# Editing a nanobody against a Thomasclavelia phosphatase

Our target was a phosphatase from Thomasclavelia: MKTIYLFLDVDGVLNNQKIIQETKKMQVIDEQNLINLNKLIKIIKKEDNCSIILNSSWQLVNENIDILKSYLNKYDLRIDDYLKIDNQKNKGELIIEYCNKHQISSLDILVIDDGMIREIKDRLIKCDFNHGFTEVELQKAIKLLKM

Our starting nanobody, numbered sequentially along its chain, was: QVQLVESGGGLVQAGGSLRLSCAVSGRTDSILTAGWFRQAPGKEREFVATILWRGDLPLYADSVKGRFTISRDTAKNMVFLQMNSLKIEDTALYYCAVKAIVKDTSLEDESAYDYWGQGTQVTVSS

The two are predicted to dock like this:
């Protein structure tokens, strides 16, 4: 039994343009995006452990972290670690550095983000900011895990 | 950090057009939204328009809908405001603003924005 490390963004993944338009706020979570994430994690946990590593600007503000945790707790989901933000490195460099530090194989990661992260593109589930993490992205992630 | 430099202001007759530009530099990978606010003499700064950086959702103040168009070029880190059918009441100092931190505030509220330019003057004459 191995551990799958899930590097998780929030904006454009657990929220989307539609809910931001409806609320006129960015401090929002779309429950359907979160339901789809929970489905993925349950699929992973059938055979493996899952570690959630937050990779989001939400982690810079304690109130945002508290709100995200309250949503995740509805599904018994926890943030296991936070990717250290470094203003001189892009997201791909930070993910690679994390994996090297923790001796994590690139085959054991999954990255969910609405931005292109070229250094790990083979493990990236790229969301459309308009919709976030939908059933489409869920199916792509399931296929990646079978590889 | 993010720095903002506005340009394109000036004097224009009512009914005319101007295009404002905002160059965004520094840590541009942190940008969430970019927008325009304006302040007429003796008045509070008010919302004009904002646009999601990675999406394409523009939001406009009611007073400018149909006349103003906000756009951005993420490759060049530029934000634009095309102002058509200008009215005397559009006279103001126009500020570019960027949101980089998620907050429990409306995108139409100036408190949602973390970085501000120095402003560019738009003067509409009859």

Every structure and outcome here came from computational prediction of the interface, and none was measured.

## Step 1

We began with L57I, K103W and L107F, which ranked far worse than the start. Binder Leu57 had rested against target Gln17 and Gln21, and Leu107 against target Lys24 and Met26, while Lys103 only grazed target Gln27. The variant could not be placed reliably, so the cause stayed open. The start remained the current lead.

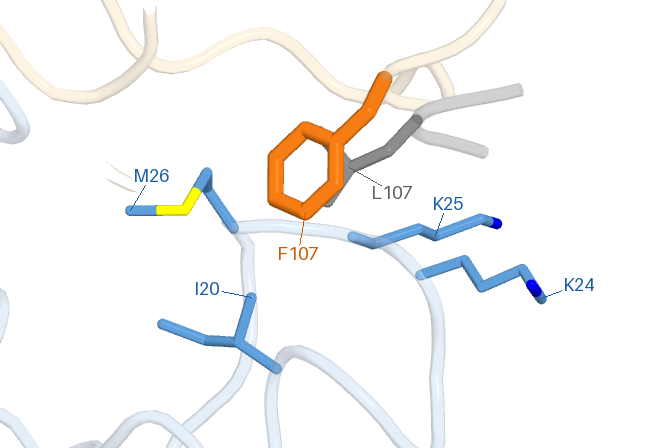
L107F beside target Ile20, Lys24, Lys25 and Met26, with the old side chain gray, the new one orange and target residues blue. Each close-up shows one of several predicted models, with close polar atoms joined by dashes; the text counts only contacts that most of the models share.

## Step 2

With R54T, L57I and A100P, predicted binding was greatly reduced. Binder Arg54 had formed a salt bridge with target Asp114 and leaned on target Phe129. A short, neutral threonine cannot supply that bridge, but with other edits present and no trustworthy pose, this was only one possible explanation.

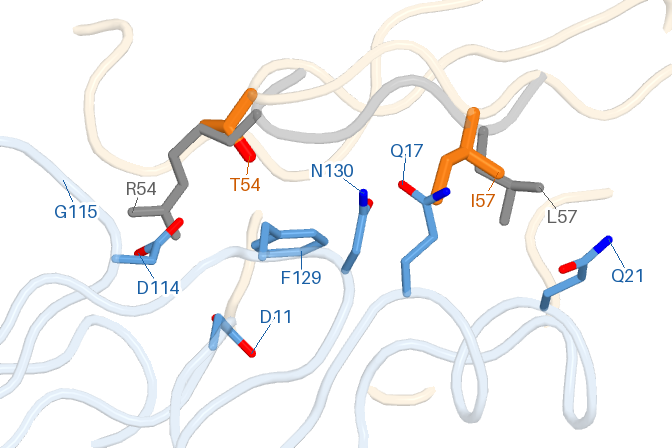
L57I and R54T, laid onto the earlier pose, near target Gln17, Gln21, Asp114 and Phe129.

## Step 3

Next came D56S and K103Y, which ranked worse. Binder Asp56 had hydrogen-bonded to target Gln17. Serine may have been too short to do the same, or tyrosine too bulky near target Gln27; the model was too uncertain to tell.

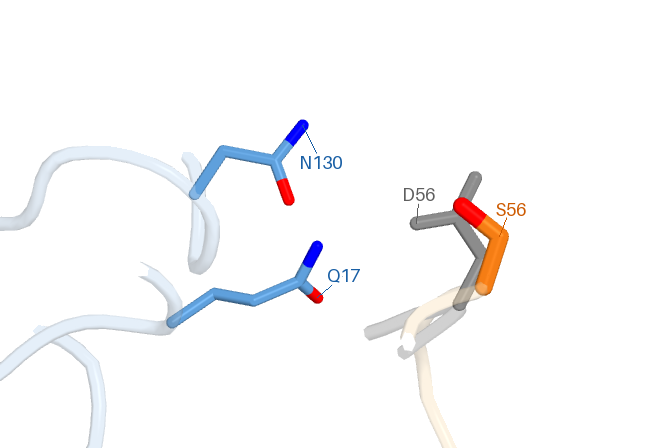
D56S, laid onto the earlier pose, with target Gln17 and Asn130.

## Step 4

R27H and L32H, both in CDR1, sharply reduced predicted binding. Binder Arg27 had hydrogen-bonded to target Asn87, and Leu32 had touched target Met26. Histidine has less reach than arginine and more polarity than leucine, so either contact might have suffered, though no dependable pose emerged.

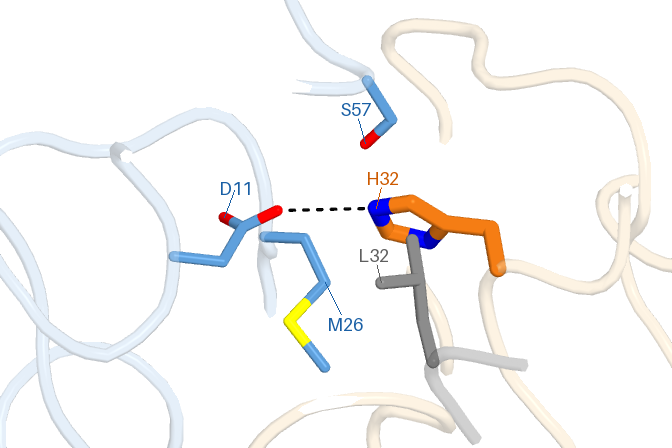
L32H near target Asp11, Met26 and Ser57.

## Step 5

The combination of R54H, D104E and E108L ranked far worse. Each original residue had made a salt bridge, to target Asp114, Lys25 and Lys24 respectively. The new contacts were unresolved, but leucine and a mostly neutral histidine would probably have given up charge pairing.

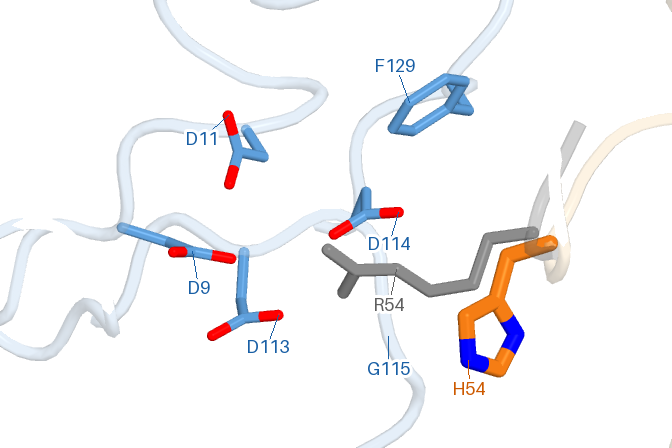
R54H, laid onto the earlier pose, near target Asp9, Asp11, Asp114 and Phe129.

## Step 6

After L32F, D56A and S106Q, predicted binding was again much reduced, leaving the start as the current lead. Alanine removed the binder's polar side chain beside target Gln17, and phenylalanine added bulk beside target Met26. Ser106 had hardly engaged the target. Without a credible complex, we could not separate these effects.

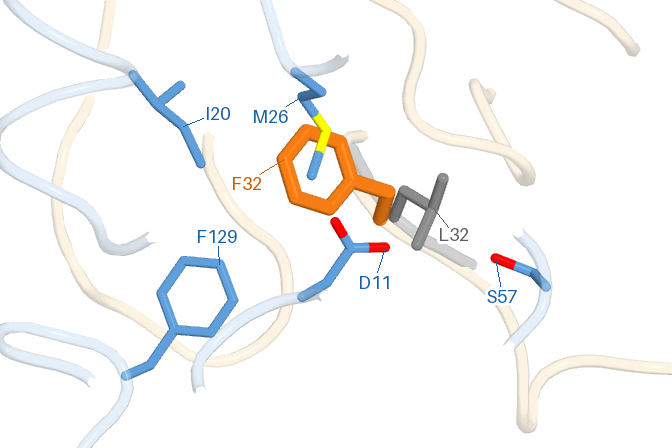
L32F, laid onto the earlier pose, among target Asp11, Ile20, Met26 and Phe129.

## Step 7

R54K, K99A and V102P greatly improved predicted binding, and this variant became the current lead. Binder Lys54 paired with target Asp9 as well as Asp114, despite the nearby positive charge of target Lys91. Ala99 gave up the old contact with target Met26.

Binder Pro102 kept valine's packing against target Met26, Gln27 and Trp58, and its backbone hydrogen bond to target Asn64. Next door, Lys103 gained a backbone-to-backbone hydrogen bond with target Gln27. Proline restricts the backbone and may have held CDR3 in a suitable shape, although no edit was tested alone.

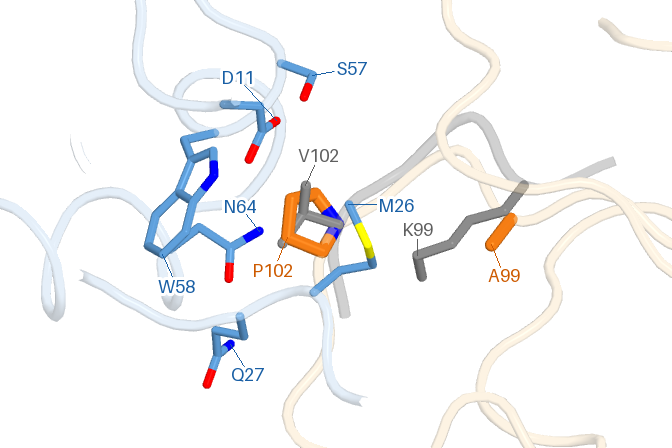
V102P and K99A with target Met26, Gln27, Trp58 and Asn64.

## Step 8

On that new background, K54V, L57S and P102V ranked far worse. Binder Val54 lost the salt bridges to target Asp9 and Asp114, while Ser57 traded packing against target Gln21 for a hydrogen bond. Val102 still touched target Trp58 but left Met26, and binder Arg27 let go of target Asn87. Lost charge and a looser loop were both plausible costs.

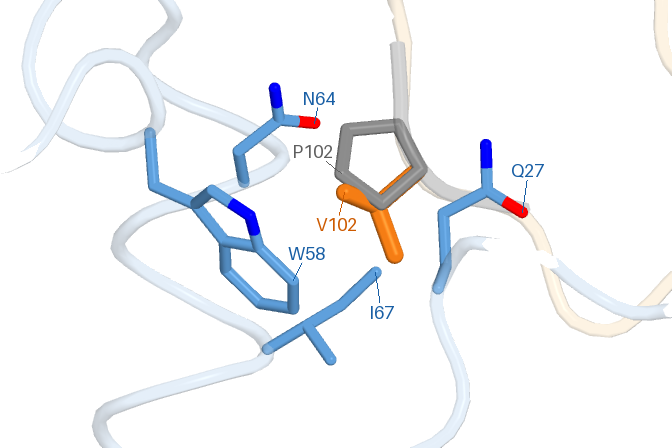
P102V with target Gln27, Trp58, Asn64 and Ile67, the old binder laid onto the new pose.

## Step 9

Predicted binding was reduced by R27L, T105I and L107F. Binder Leu27 lost arginine's hold on target Asn87, and position 105 stayed peripheral. Phe107 kept the backbone bond to target Lys24 and spread onto target Ile20 and Lys25. That wider packing apparently did not offset the losses, which included binder Leu52's contact with target Gln17.

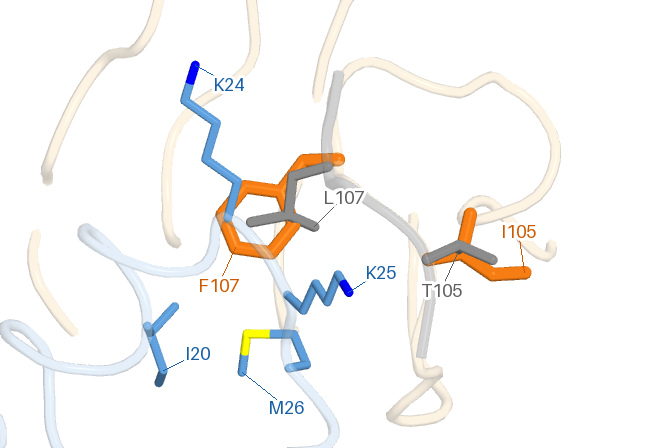
L107F and T105I beside target Ile20, Lys24, Lys25 and Met26.

## Step 10

K54R and P58T ranked better, and both were carried into the current lead. Binder Arg54 kept the bridge to target Asp114, dropped the one to Asp9, and no longer sat close to target Lys91. Binder Leu52 regained target Phe129, and Asp56 gained hydrogen bonds to target Asn130.

Neither proline nor threonine at 58 made a lasting target contact. Relief of charge repulsion or a subtle adjustment of CDR2 could have been responsible.

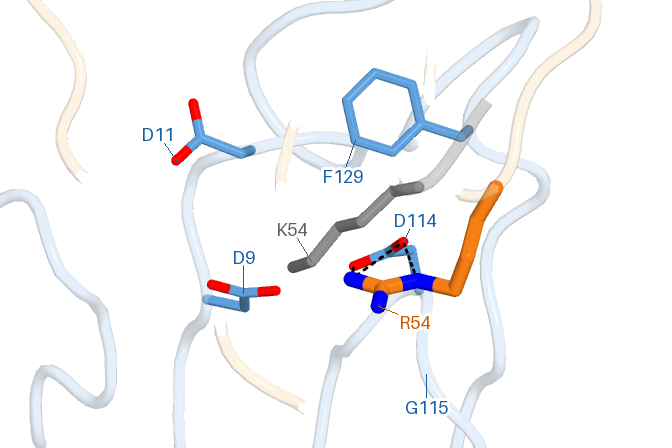
K54R among target Asp9, Asp11, Asp114 and Phe129.

## Step 11

L32W with D104L left predicted binding greatly reduced. Binder Leu32 had fitted against target Asp11 and Met26, and Asp104 had paired with target Lys25. Crowding by tryptophan and loss of the negative charge were reasonable suspects, but there was no reliable structure to check.

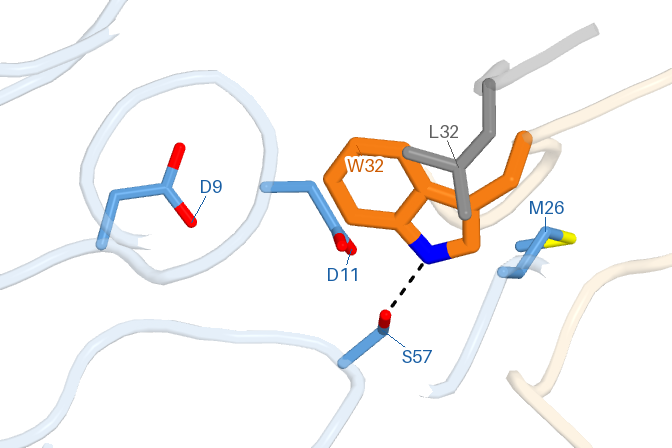
L32W near target Asp9, Asp11, Met26 and Ser57.

## Step 12

With L52V and G55A, predicted binding was essentially unchanged, and the current lead stayed. The shorter binder Val52 kept target Phe129 but lost Gln17 and Ile20. Meanwhile, binder Ala55 settled against target Phe129, and binder Thr33 against target Met26. The gains may have balanced the losses.

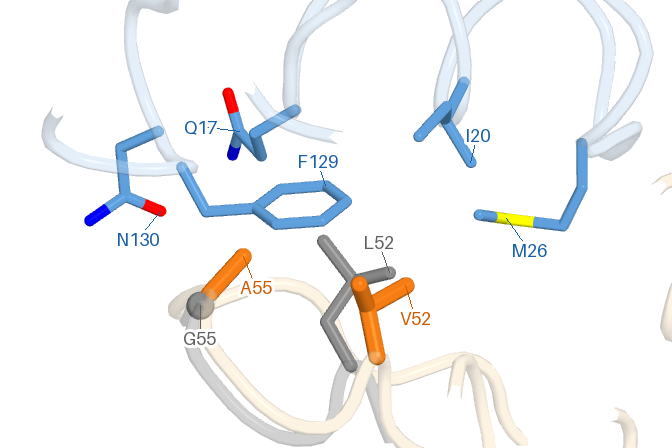
L52V and G55A with target Gln17, Ile20, Met26 and Phe129.

## Step 13

The pair L52A and K103L ranked far worse. Binder Ala52 lost leucine's packing against target Gln17, Ile20 and Phe129, and Leu103 lacked the backbone bond to target Gln27. The nanobody shifted, and its Arg54 lost target Asp114. Alanine may have been too small where valine had sufficed, though the accompanying edits differed.

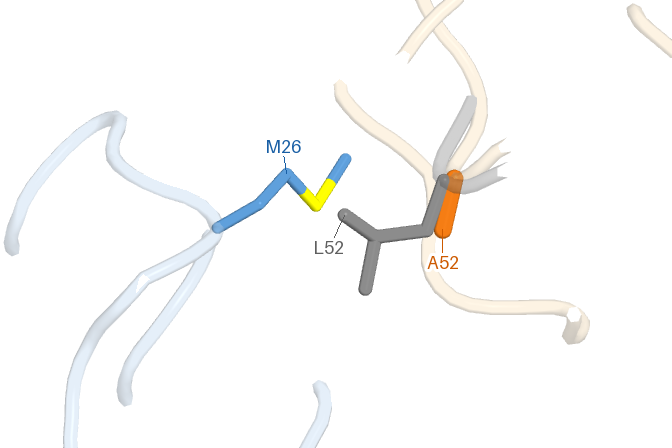
L52A near target Met26, the old binder laid onto the new pose.

## Step 14

R27M, D56S and T105D brought a large reduction in predicted binding. Binder Met27 no longer held target Asn87, and Ser56 lost the hydrogen bonds to target Gln17 and Asn130. Asp105 only brushed target Lys24 and Lys25, despite its complementary charge. The pose moved, suggesting that the lost polar contacts had helped position the nanobody.

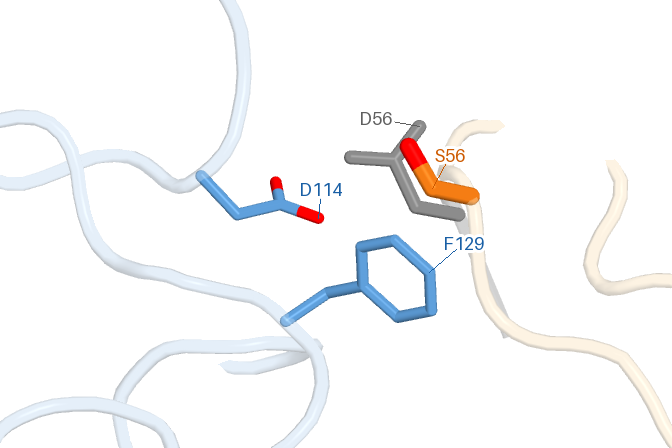
D56S with target Asp114 and Phe129, the old binder laid onto the new pose.

## Step 15

A variant carrying R54S, T105D and L107G ranked far worse. It adopted a different pose, with binder Ser54 hydrogen-bonding to target Asp11 in place of the bridge to Asp114. Gly107 kept the backbone bond to target Lys24 but had no side chain to lay against Lys24 and Met26. Both losses probably mattered, and Asp105 found no stable partner.

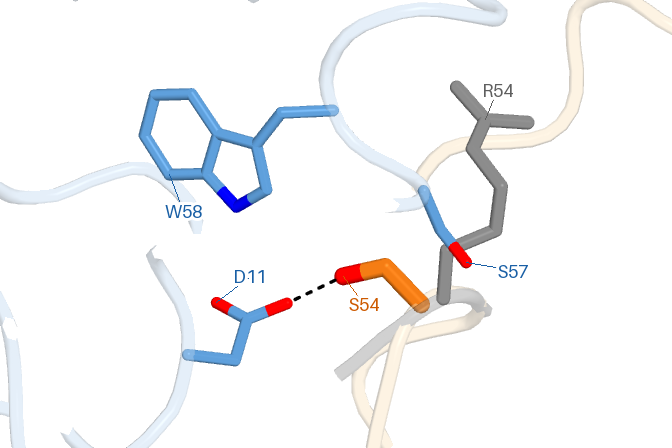
R54S with target Asp11, Ser57 and Trp58, the old binder laid onto the new pose.

## Step 16

L32M, L52F and T105Y reduced predicted binding. Binder Met32 added contact with target Phe129, Phe52 lost target Gln17, and Tyr105 stayed at the margin. Binder Arg54 also slipped off target Phe129, and Asp56 lost its backbone bond to target Asn130. The new side chains may have displaced their neighbours.

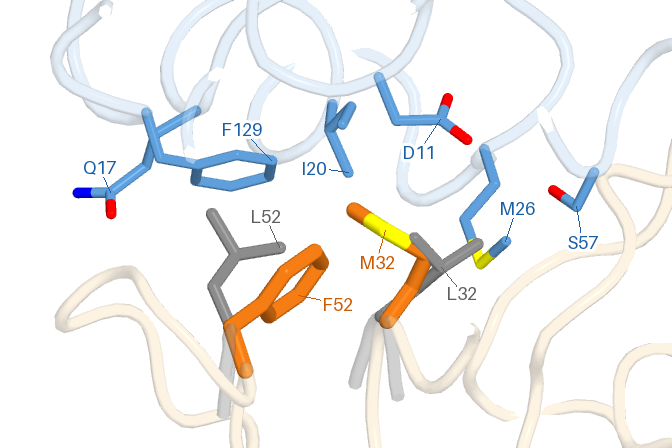
L32M and L52F among target Asp11, Gln17, Ile20, Met26 and Phe129.

## What this target wants from a binder

The best design overall came from step 10. It differed from the start by P58T, K99A and V102P, ranked far better, and had a confidently predicted interface.

Its sequence was: QVQLVESGGGLVQAGGSLRLSCAVSGRTDSILTAGWFRQAPGKEREFVATILWRGDLTLYADSVKGRFTISRDTAKNMVFLQMNSLKIEDTALYYCAVAAIPKDTSLEDESAYDYWGQGTQVTVSS

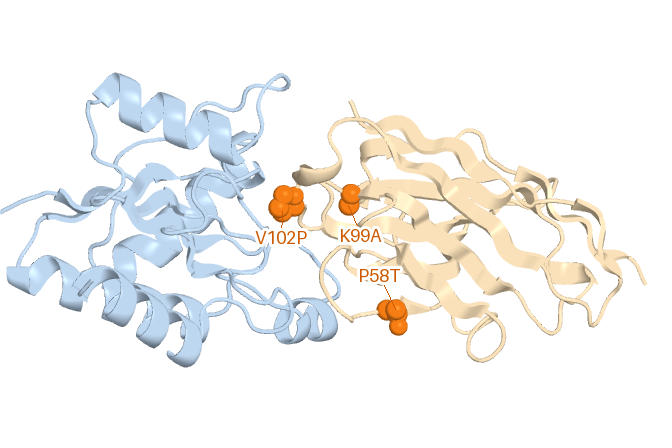
The final complex, with the target pale blue, the binder pale orange and side chains that differ from the start as orange spheres.

So what did the predictions favor? In CDR1, they favored a long, polar Arg27 reaching target Asn87 and a medium-sized hydrophobic Leu32 against target Asp11 and Met26.

In CDR2, they favored a positive charge at 54 facing target Asp114, with arginine in the best design. Binder Asp56 supplied hydrogen bonds around target Gln17 and Asn130. Leucines at 52 and 57 covered target Gln17 and Ile20, with Leu52 also reaching target Phe129.

In CDR3, they favored Pro102 against target Met26 and Trp58, together with a small Ala99. Acidic residues at 104 and 108 met target Lys25 and Lys24, while Leu107 lay against target Lys24 and Met26. The loop's backbone added hydrogen bonds to target Lys24, Gln27, Ser57 and Asn64.

The predictions disfavored variants that removed those charges, put rings at 32, or cut the leucines at 52 and 107 down to alanine or glycine. Because edits always came in groups, each preference remains an inference. The broader pattern was that extra packing did not improve predicted binding when established polar contacts were lost along the way.